# Substitutions in a minibinder against SecD

## The starting design

The starting design was a 77-residue minibinder modelled against a sequence from the Burkholderiales preprotein translocase subunit SecD. All structures and all effects of sequence changes were computed rather than measured.

Target: MKAEAVLPDHVNRVEIDGVSIRKGTVAAFLASARVWTDAQAAAHAREEAERDLLDTLPSLRVLGLFDVLEIRDARLRAFVDAH

Starting binder: EIIVIKSPKERLKAKAQLIGEDLVEVRKNNPEEGDPDIKKGDEEFRKEIEEELAKGKSSDKVIERFFEYLEENAKNQ

The predicted pose of the binder on its target:
């Protein structure tokens, strides 16, 4: 029943190149990036966001997210590039 | 349930789906926030994606465009 989509709606993970990638990982990265770059966010929230960003990076690199999108925020871009 | 995808073409489709569905969902939840710039300088590609994200109705077109972009990149490498 998949006309144009590889992943059915009920499937939450897919293995690509030996890495299990969960649906929603890109959205989680973007949400954490918003908190990480927010000067008004509490320090503990930014620290939590930083851990979440780091946790998603291996999956995002397997997906090739950064081959098709550029991080707009220069500080976040430098952080991702260093890790 | 985990699906293992062995076909190179189906892998590109899965990548496009994982990226595109989330971009649409994030835009719906944060309509005032801009998306990350598209890395490649293809102005037509960027405008097309931004237009589809602004509609906020369906990820199908976004997924299709990302698949075509990834497929083109794979051929050029």
């Amino acid at each position: 029943m998949k006309a144009e989509a590889v992943l059915p709606d009920h499937v939450n993970r897919v293995e690509i190149d030996g890495v299990s990638i969960r649906k929603g990982t890109v959205a989680a990265f973007l949400a954490s990036a918003r908190v990480w770059t927010d000067a008004q966010a509490a320090a503990h929230a930014r620290e939590e966001a930083e851990r979440d960003l780091l946790d998603t990076l291996p999956s995002l690199r397997v997906l090739g997210l950064f081959d098709v999108l550029e991080i707009r925020d220069a500080r976040l871009r430098a952080f991702v590039d260093a890790h | 349930e985990i699906i293992v995808i062995k076909s190179p073409k189906e892998r590109l489709k899965a990548k496009a789906q994982l990226i595109g569905e989330d971009l649409v969902e994030v835009r719906k939840n944060n309509p005032e926030e801009g998306d990350p710039d598209i890395k490649k300088g293809d102005e037509e590609f960027r405008k097309e994606i931004e237009e589809e994200l602004a509609k906020g109705k369906s990820s199908d077109k976004v997924i299709e465009r990302f698949f075509e972009y990834l497929e083109e990149n794979a051929k050029n490498q």

The binder's first helix laid Leu18, Ile19 and Leu23 against target leucines, while its Asp22 hydrogen bonded to the backbone of target Gly24 through Ala27. The binder's first strand paired with the target at Glu15, and its second at Glu70. From the fourth helix, Phe66, Tyr69 and Leu70 covered target Val68.

Each step was compared with the reference, the best design up to that point.

## Step 1: Lys15Tyr/Asp22Glu

Predicted binding for Lys15Tyr/Asp22Glu was far weaker than for the starting design, and no reliable pose emerged. Binder Lys15 had hydrogen bonded to target Val62. Binder Asp22 had capped the start of a target helix, where exposed backbone amides suit a carboxylate. Glutamate's extra length may have spoiled that fit, though either substitution could be responsible.

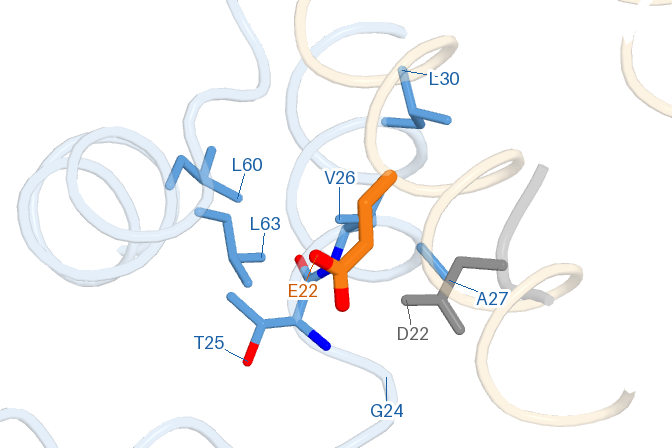
Asp22Glu laid onto the earlier pose near target Gly24 through Ala27, with the old side chain gray, the new orange and target residues blue. Throughout, dashed lines are the polar contacts of just the one model drawn; only those that persist from model to model count as bonds in the text.

## Step 2: Asp37Val/Asn73Leu

When Asp37Val/Asn73Leu was introduced, the modelled complex was tighter, and it became the reference. In the second strand, Val37 traded a salt bridge with target Arg72 for nonpolar contact with target Leu69. Binder Leu73 reached target Asp67, and binder Lys40 met target Glu70. The added packing plausibly outweighed the lost polar bonds.

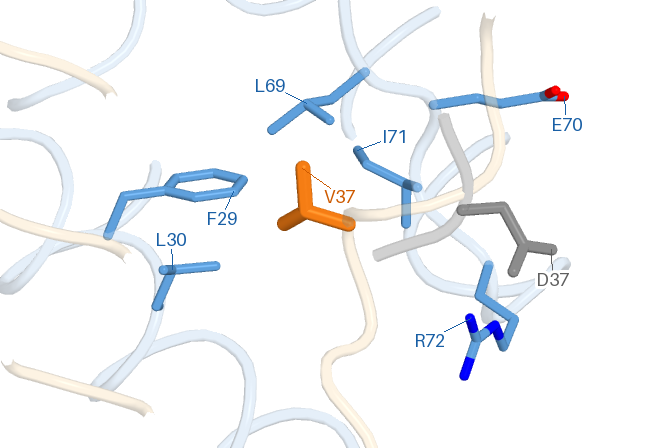
Asp37Val near target Leu69, Glu70 and Arg72, with the old binder laid onto the new pose.

## Step 3: Ile3Ala/Asp22Tyr

After Ile3Ala/Asp22Tyr, the binder was expected to bind far more loosely. Ala3 preserved the first strand's pairing. Tyr22 rested against target Val26, Ala27 and Leu30 but lacked aspartate's backbone hydrogen bonds, suggesting that packing could not replace the helix cap.

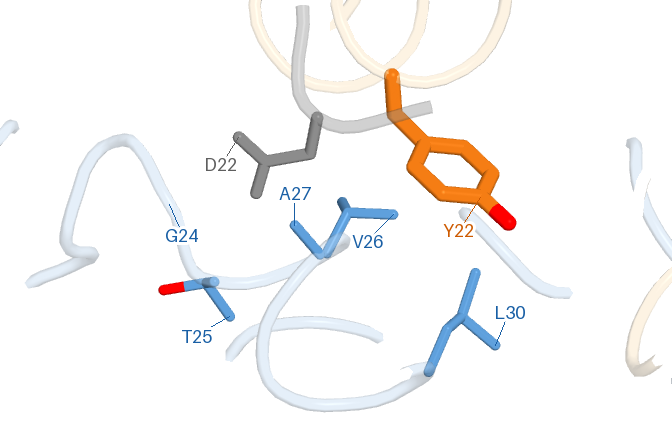
Asp22Tyr beside target Val26, Ala27 and Leu30.

## Step 4: Ile3His/Asn30Trp

Computed binding strength for Ile3His/Asn30Trp seemed level with the reference, which was retained. Like isoleucine, His3 touched target Val11 and paired with target Glu15 through its backbone. In a binder loop, Trp30 met target Arg34 as asparagine had. Both positions apparently tolerated quite different side chains.

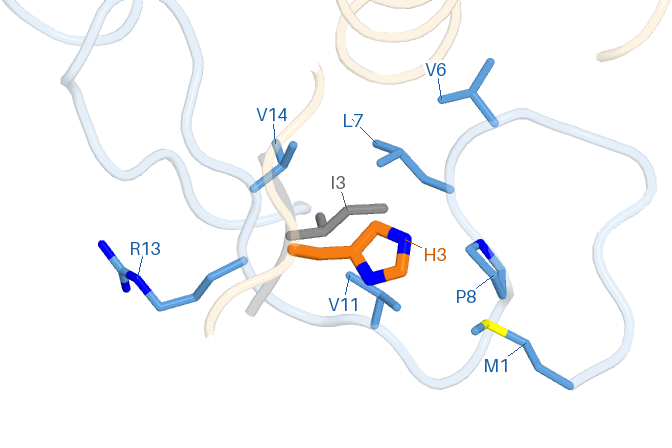
Ile3His near target Val11, Arg13 and Val14.

## Step 5: Lys13Tyr/Asp22Phe

With Lys13Tyr/Asp22Phe, the predicted complex was much weaker, and the binder could not be placed with confidence. Its Lys13 had contacted target Met1 and Val6. A phenylalanine side chain cannot cap a helix, so position 22 was again a reasonable suspect.

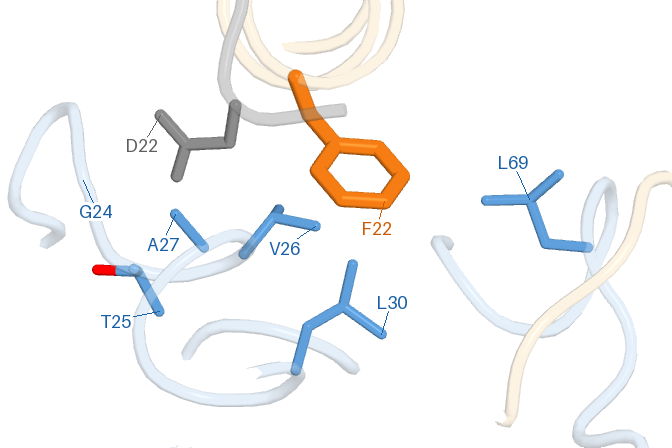
Asp22Phe beside target Gly24 through Ala27.

## Step 6: Gln17Met/Phe66Ala

After Gln17Met/Phe66Ala, much looser binding was predicted, with no dependable pose. Binder Gln17 had hydrogen bonded to the backbone of target Val6 and Leu7, and binder Phe66 had covered target Val68. The amide and the ring were removed together, so their effects could not be separated.

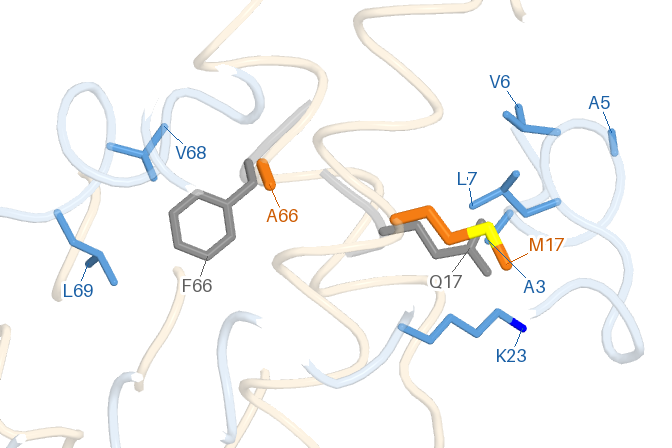
Gln17Met/Phe66Ala with target Val6, Leu7 and Val68.

## Step 7: Leu18Arg/Asp35Pro

Predicted affinity for Leu18Arg/Asp35Pro fell far below the reference, leaving the pose uncertain. Binder Leu18 had nestled among target Leu7, Lys23 and Leu63, a largely nonpolar site probably unsuited to a positive charge. Binder Asp35 had only grazed target Arg72, but proline could have distorted the second helix.

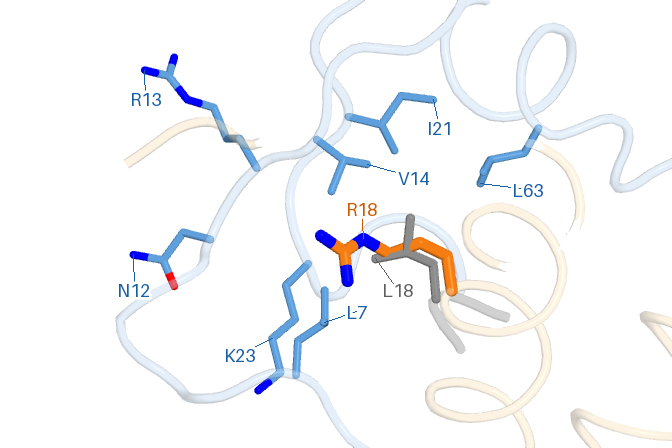
Leu18Arg among target Leu7, Lys23 and Leu63.

## Step 8: Asn30Tyr/Glu33Trp

When Asn30Tyr/Glu33Trp was introduced, predicted binding was essentially no different, and the reference stayed. Tyr30 lost steady contact with the target. Trp33 gave up a salt bridge to target Arg34 while spreading across target Leu30, Ala31 and Arg34, so gains and losses may have cancelled.

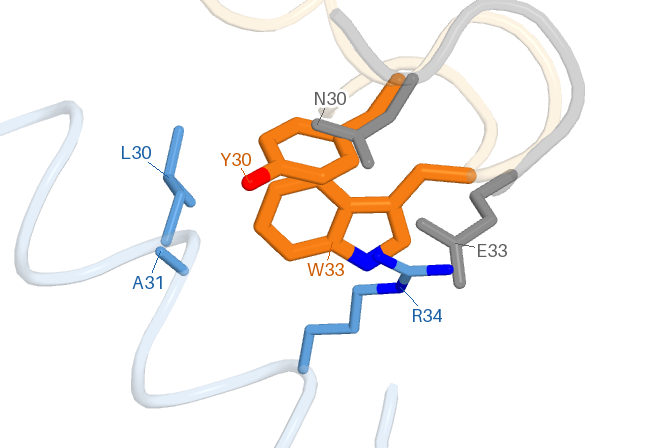
Asn30Tyr/Glu33Trp with target Leu30, Ala31 and Arg34.

## Step 9: Phe45Pro/Glu64Lys

After Phe45Pro/Glu64Lys, the binder was expected to hold more loosely. Neither position had much target contact before or after, yet binder Phe66 and Tyr69 lost their hold on target Val68. Proline in the third helix may have disturbed the fold that positioned them.

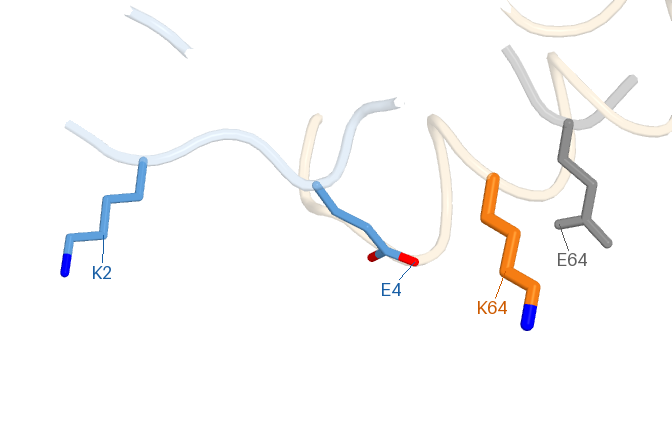
Glu64Lys with target Lys2 and Glu4.

## Step 10: Glu1Gly/Lys39Leu

Computed binding strength for Glu1Gly/Lys39Leu was far higher, and both substitutions were carried forward. Binder Lys39 had only brushed target Glu70 and Arg72, whereas Leu39 settled against target Leu69. Position 1 remained marginal to the interface. The contacts pointed to nonpolar packing by the second strand, although Leu39 was not tested alone.

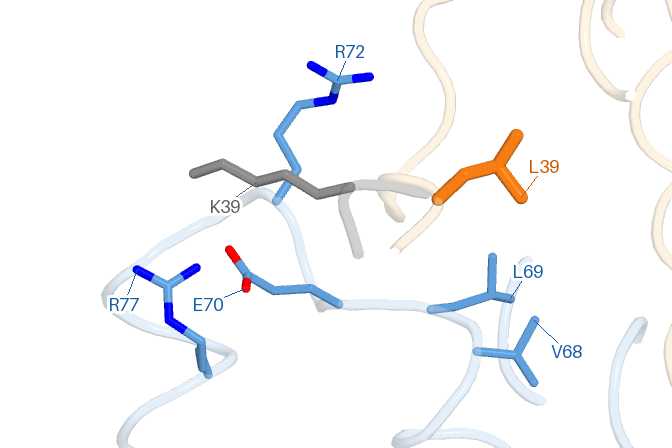
Lys39Leu near target Leu69, Glu70 and Arg72.

## Step 11: Asp22Leu/Lys40Tyr

With Asp22Leu/Lys40Tyr, the modelled complex was far weaker and had no trustworthy arrangement. Leucine removed the capping carboxylate. Binder Lys40, just past the second strand, had hydrogen bonded to the backbone of target Phe66 and Val68, so its replacement may also have contributed.

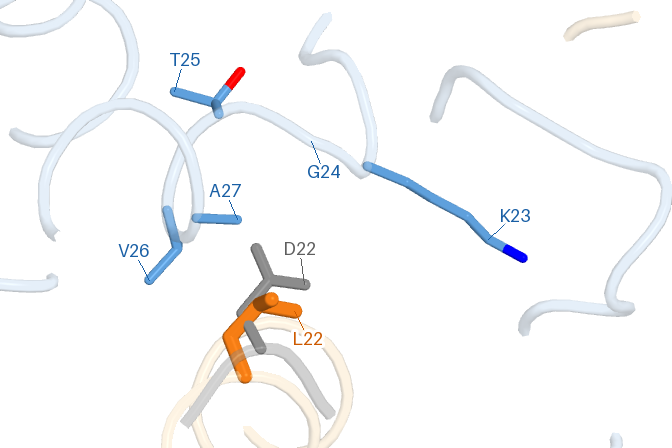
Asp22Leu beside target Lys23 through Ala27.

## Step 12: Glu10Gln/Ala14Val

After Glu10Gln/Ala14Val, the binder was predicted to bind much more loosely, without a settled pose. Both original residues lay in the first helix and only skimmed the target around Val6. Those light contacts did not explain the result, though branched valine may have crowded the site or strained the helix.

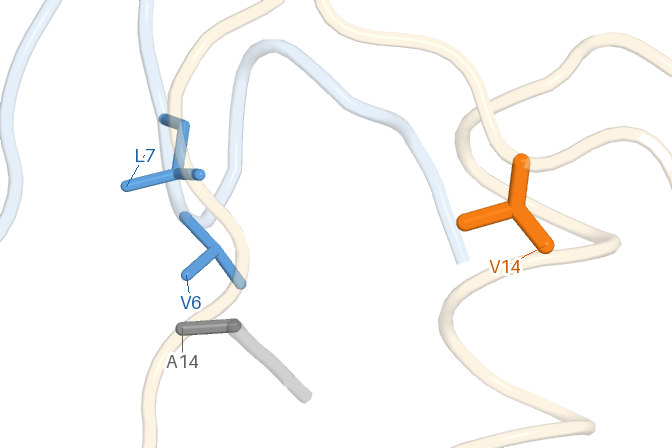
Ala14Val laid onto the earlier pose near target Val6 and Leu7.

## Step 13: Ala16Ile/Ile38Asn

Predicted binding strength for Ala16Ile/Ile38Asn was lower than for the reference. Binder position 16 stayed off the interface, and Asn38 kept isoleucine's contacts with target Glu70 and Arg72. Nearby, binder Pro36 and Val37 lost some packing, perhaps because asparagine supports a strand less well.

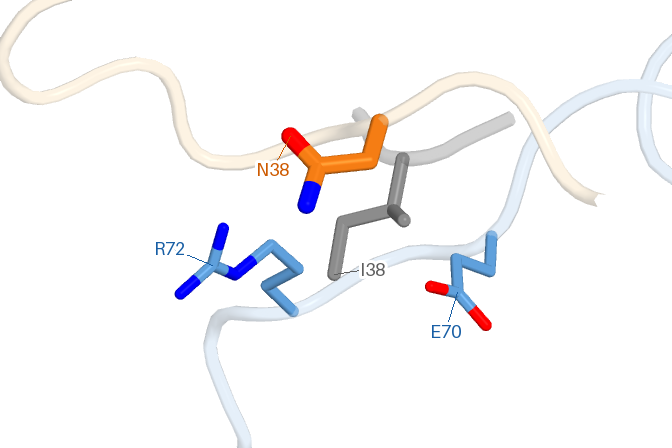
Ile38Asn beside target Glu70 and Arg72.

## Step 14: Leu23Gly/Leu73Met

When Leu23Gly/Leu73Met was introduced, the computed complex was much weaker and its geometry unresolved. In the reference, binder Leu23 and Leu73 made only slight contact with target Leu30 and Asp67, respectively, too little to explain the loss. Flexible glycine might have destabilized the first helix next to Asp22.

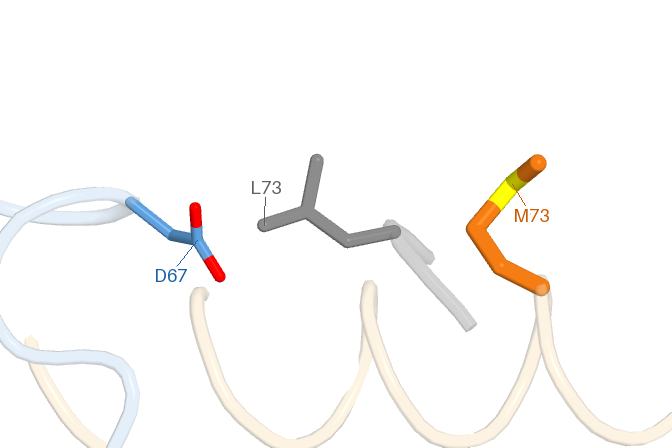
Leu73Met laid onto the earlier pose near target Asp67.

## Step 15: Glu10Phe/Asp60Tyr

After Glu10Phe/Asp60Tyr, far looser binding was expected, and no convincing pose was found. Binder Glu10 had lightly touched target Val6, and binder Asp60 had grazed target Met1. Peripheral acids became bulky aromatics, but the contacts offered no clear explanation.

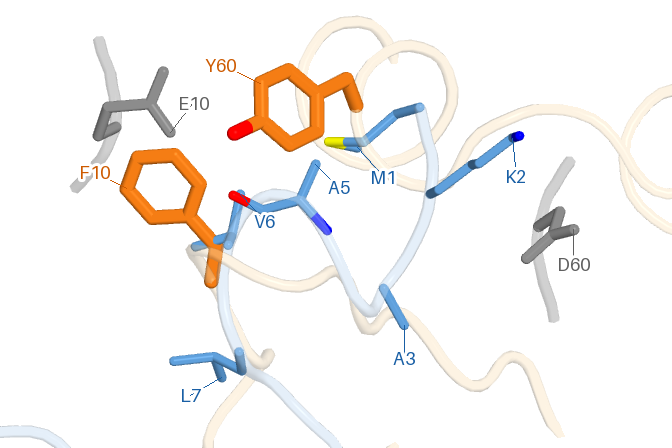
Glu10Phe/Asp60Tyr laid onto the earlier pose near target Met1 and Val6.

## Step 16: Arg11Lys/Gly34Leu

Modelled affinity for Arg11Lys/Gly34Leu was higher, making this variant the reference. Binder Arg11 had scarcely reached target Asp17, whereas Lys11 formed a salt bridge with it and lay against target Ile16. In the second helix, Leu34 exchanged a backbone hydrogen bond to target Arg34 for nonpolar contact with target Leu30. Either substitution could have helped.

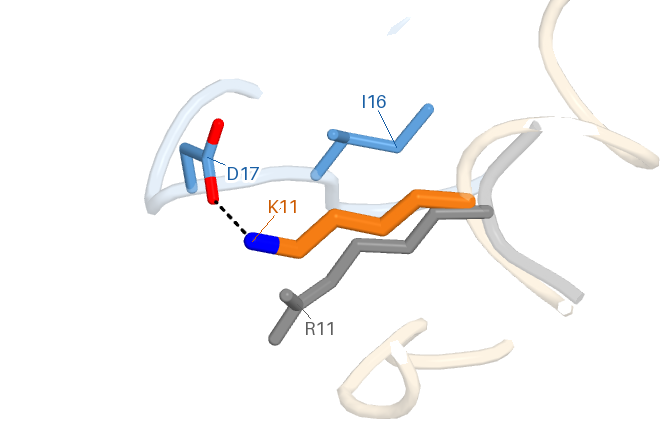
Arg11Lys beside target Ile16 and Asp17.

## Step 17: Gln17Arg/Phe67Glu

With Gln17Arg/Phe67Glu, the predicted complex was about as tight, and the reference stood. Arg17 lost the hydrogen bonds to target Val6 and Leu7 and approached the like charge of target Lys23, while binder position 67 remained off the interface. The contacts did not explain this tolerance, which cast more suspicion on Phe66Ala in step 6.

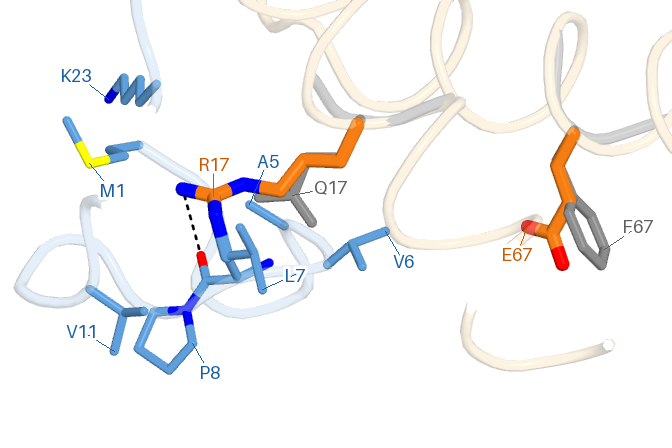
Gln17Arg/Phe67Glu with target Val6, Leu7 and Lys23.

## Step 18: Ala14Leu/Phe66Arg

After Ala14Leu/Phe66Arg, the binder was predicted to bind far more loosely. Arg66 lost the ring's contact with target Val68. Leu14 reached target Val14 and Ile16, but the binder's first strand lost contacts with target Arg13 and Glu15. Both crowding at position 14 and lost packing at position 66 were plausible, consistent with steps 12 and 6.

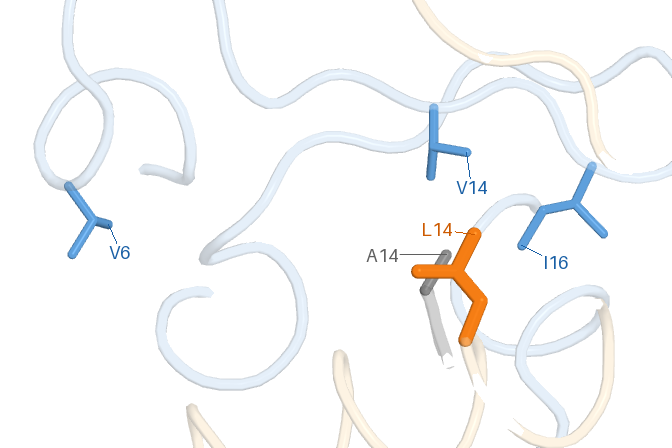
Ala14Leu among target Val6, Val14 and Ile16.

## The final design

The best design came from step 16. It carried Glu1Gly/Arg11Lys/Gly34Leu/Asp37Val/Lys39Leu/Asn73Leu and was predicted to bind far better than the start, with a confidently modelled interface.

Final binder: GIIVIKSPKEKLKAKAQLIGEDLVEVRKNNPEELDPVILKGDEEFRKEIEEELAKGKSSDKVIERFFEYLEELAKNQ

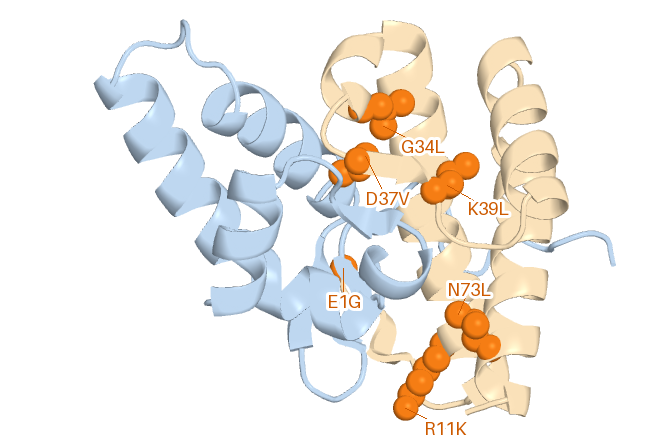
The whole final complex, with the target pale blue, the binder pale orange and side chains that differ from the start as orange spheres.

## What this target wants from a binder

The predictions favored aspartate at binder position 22, capping the target helix that begins at Thr25. Every variant replacing it fared far worse, even with glutamate, although substitutions always came in pairs and individual roles remain inferences.

They also favored nonpolar side chains on the target's hydrophobic patches: binder Leu18 against target Leu7 and Leu63, binder Val37 and Leu39 against target Leu69, binder Leu34 against target Leu30, and binder Phe66 against target Val68. Both binder strands paired with the target backbone, at Glu15 and Glu70, and binder Lys11 complemented target Asp17.

Binder positions 3, 30 and 33 tolerated some change, and position 17 accepted arginine. The predictions argued for keeping Ala14 small and retaining Glu10, and against charge at positions 18 and 66 or helix-breaking residues at positions 23, 35 and 45.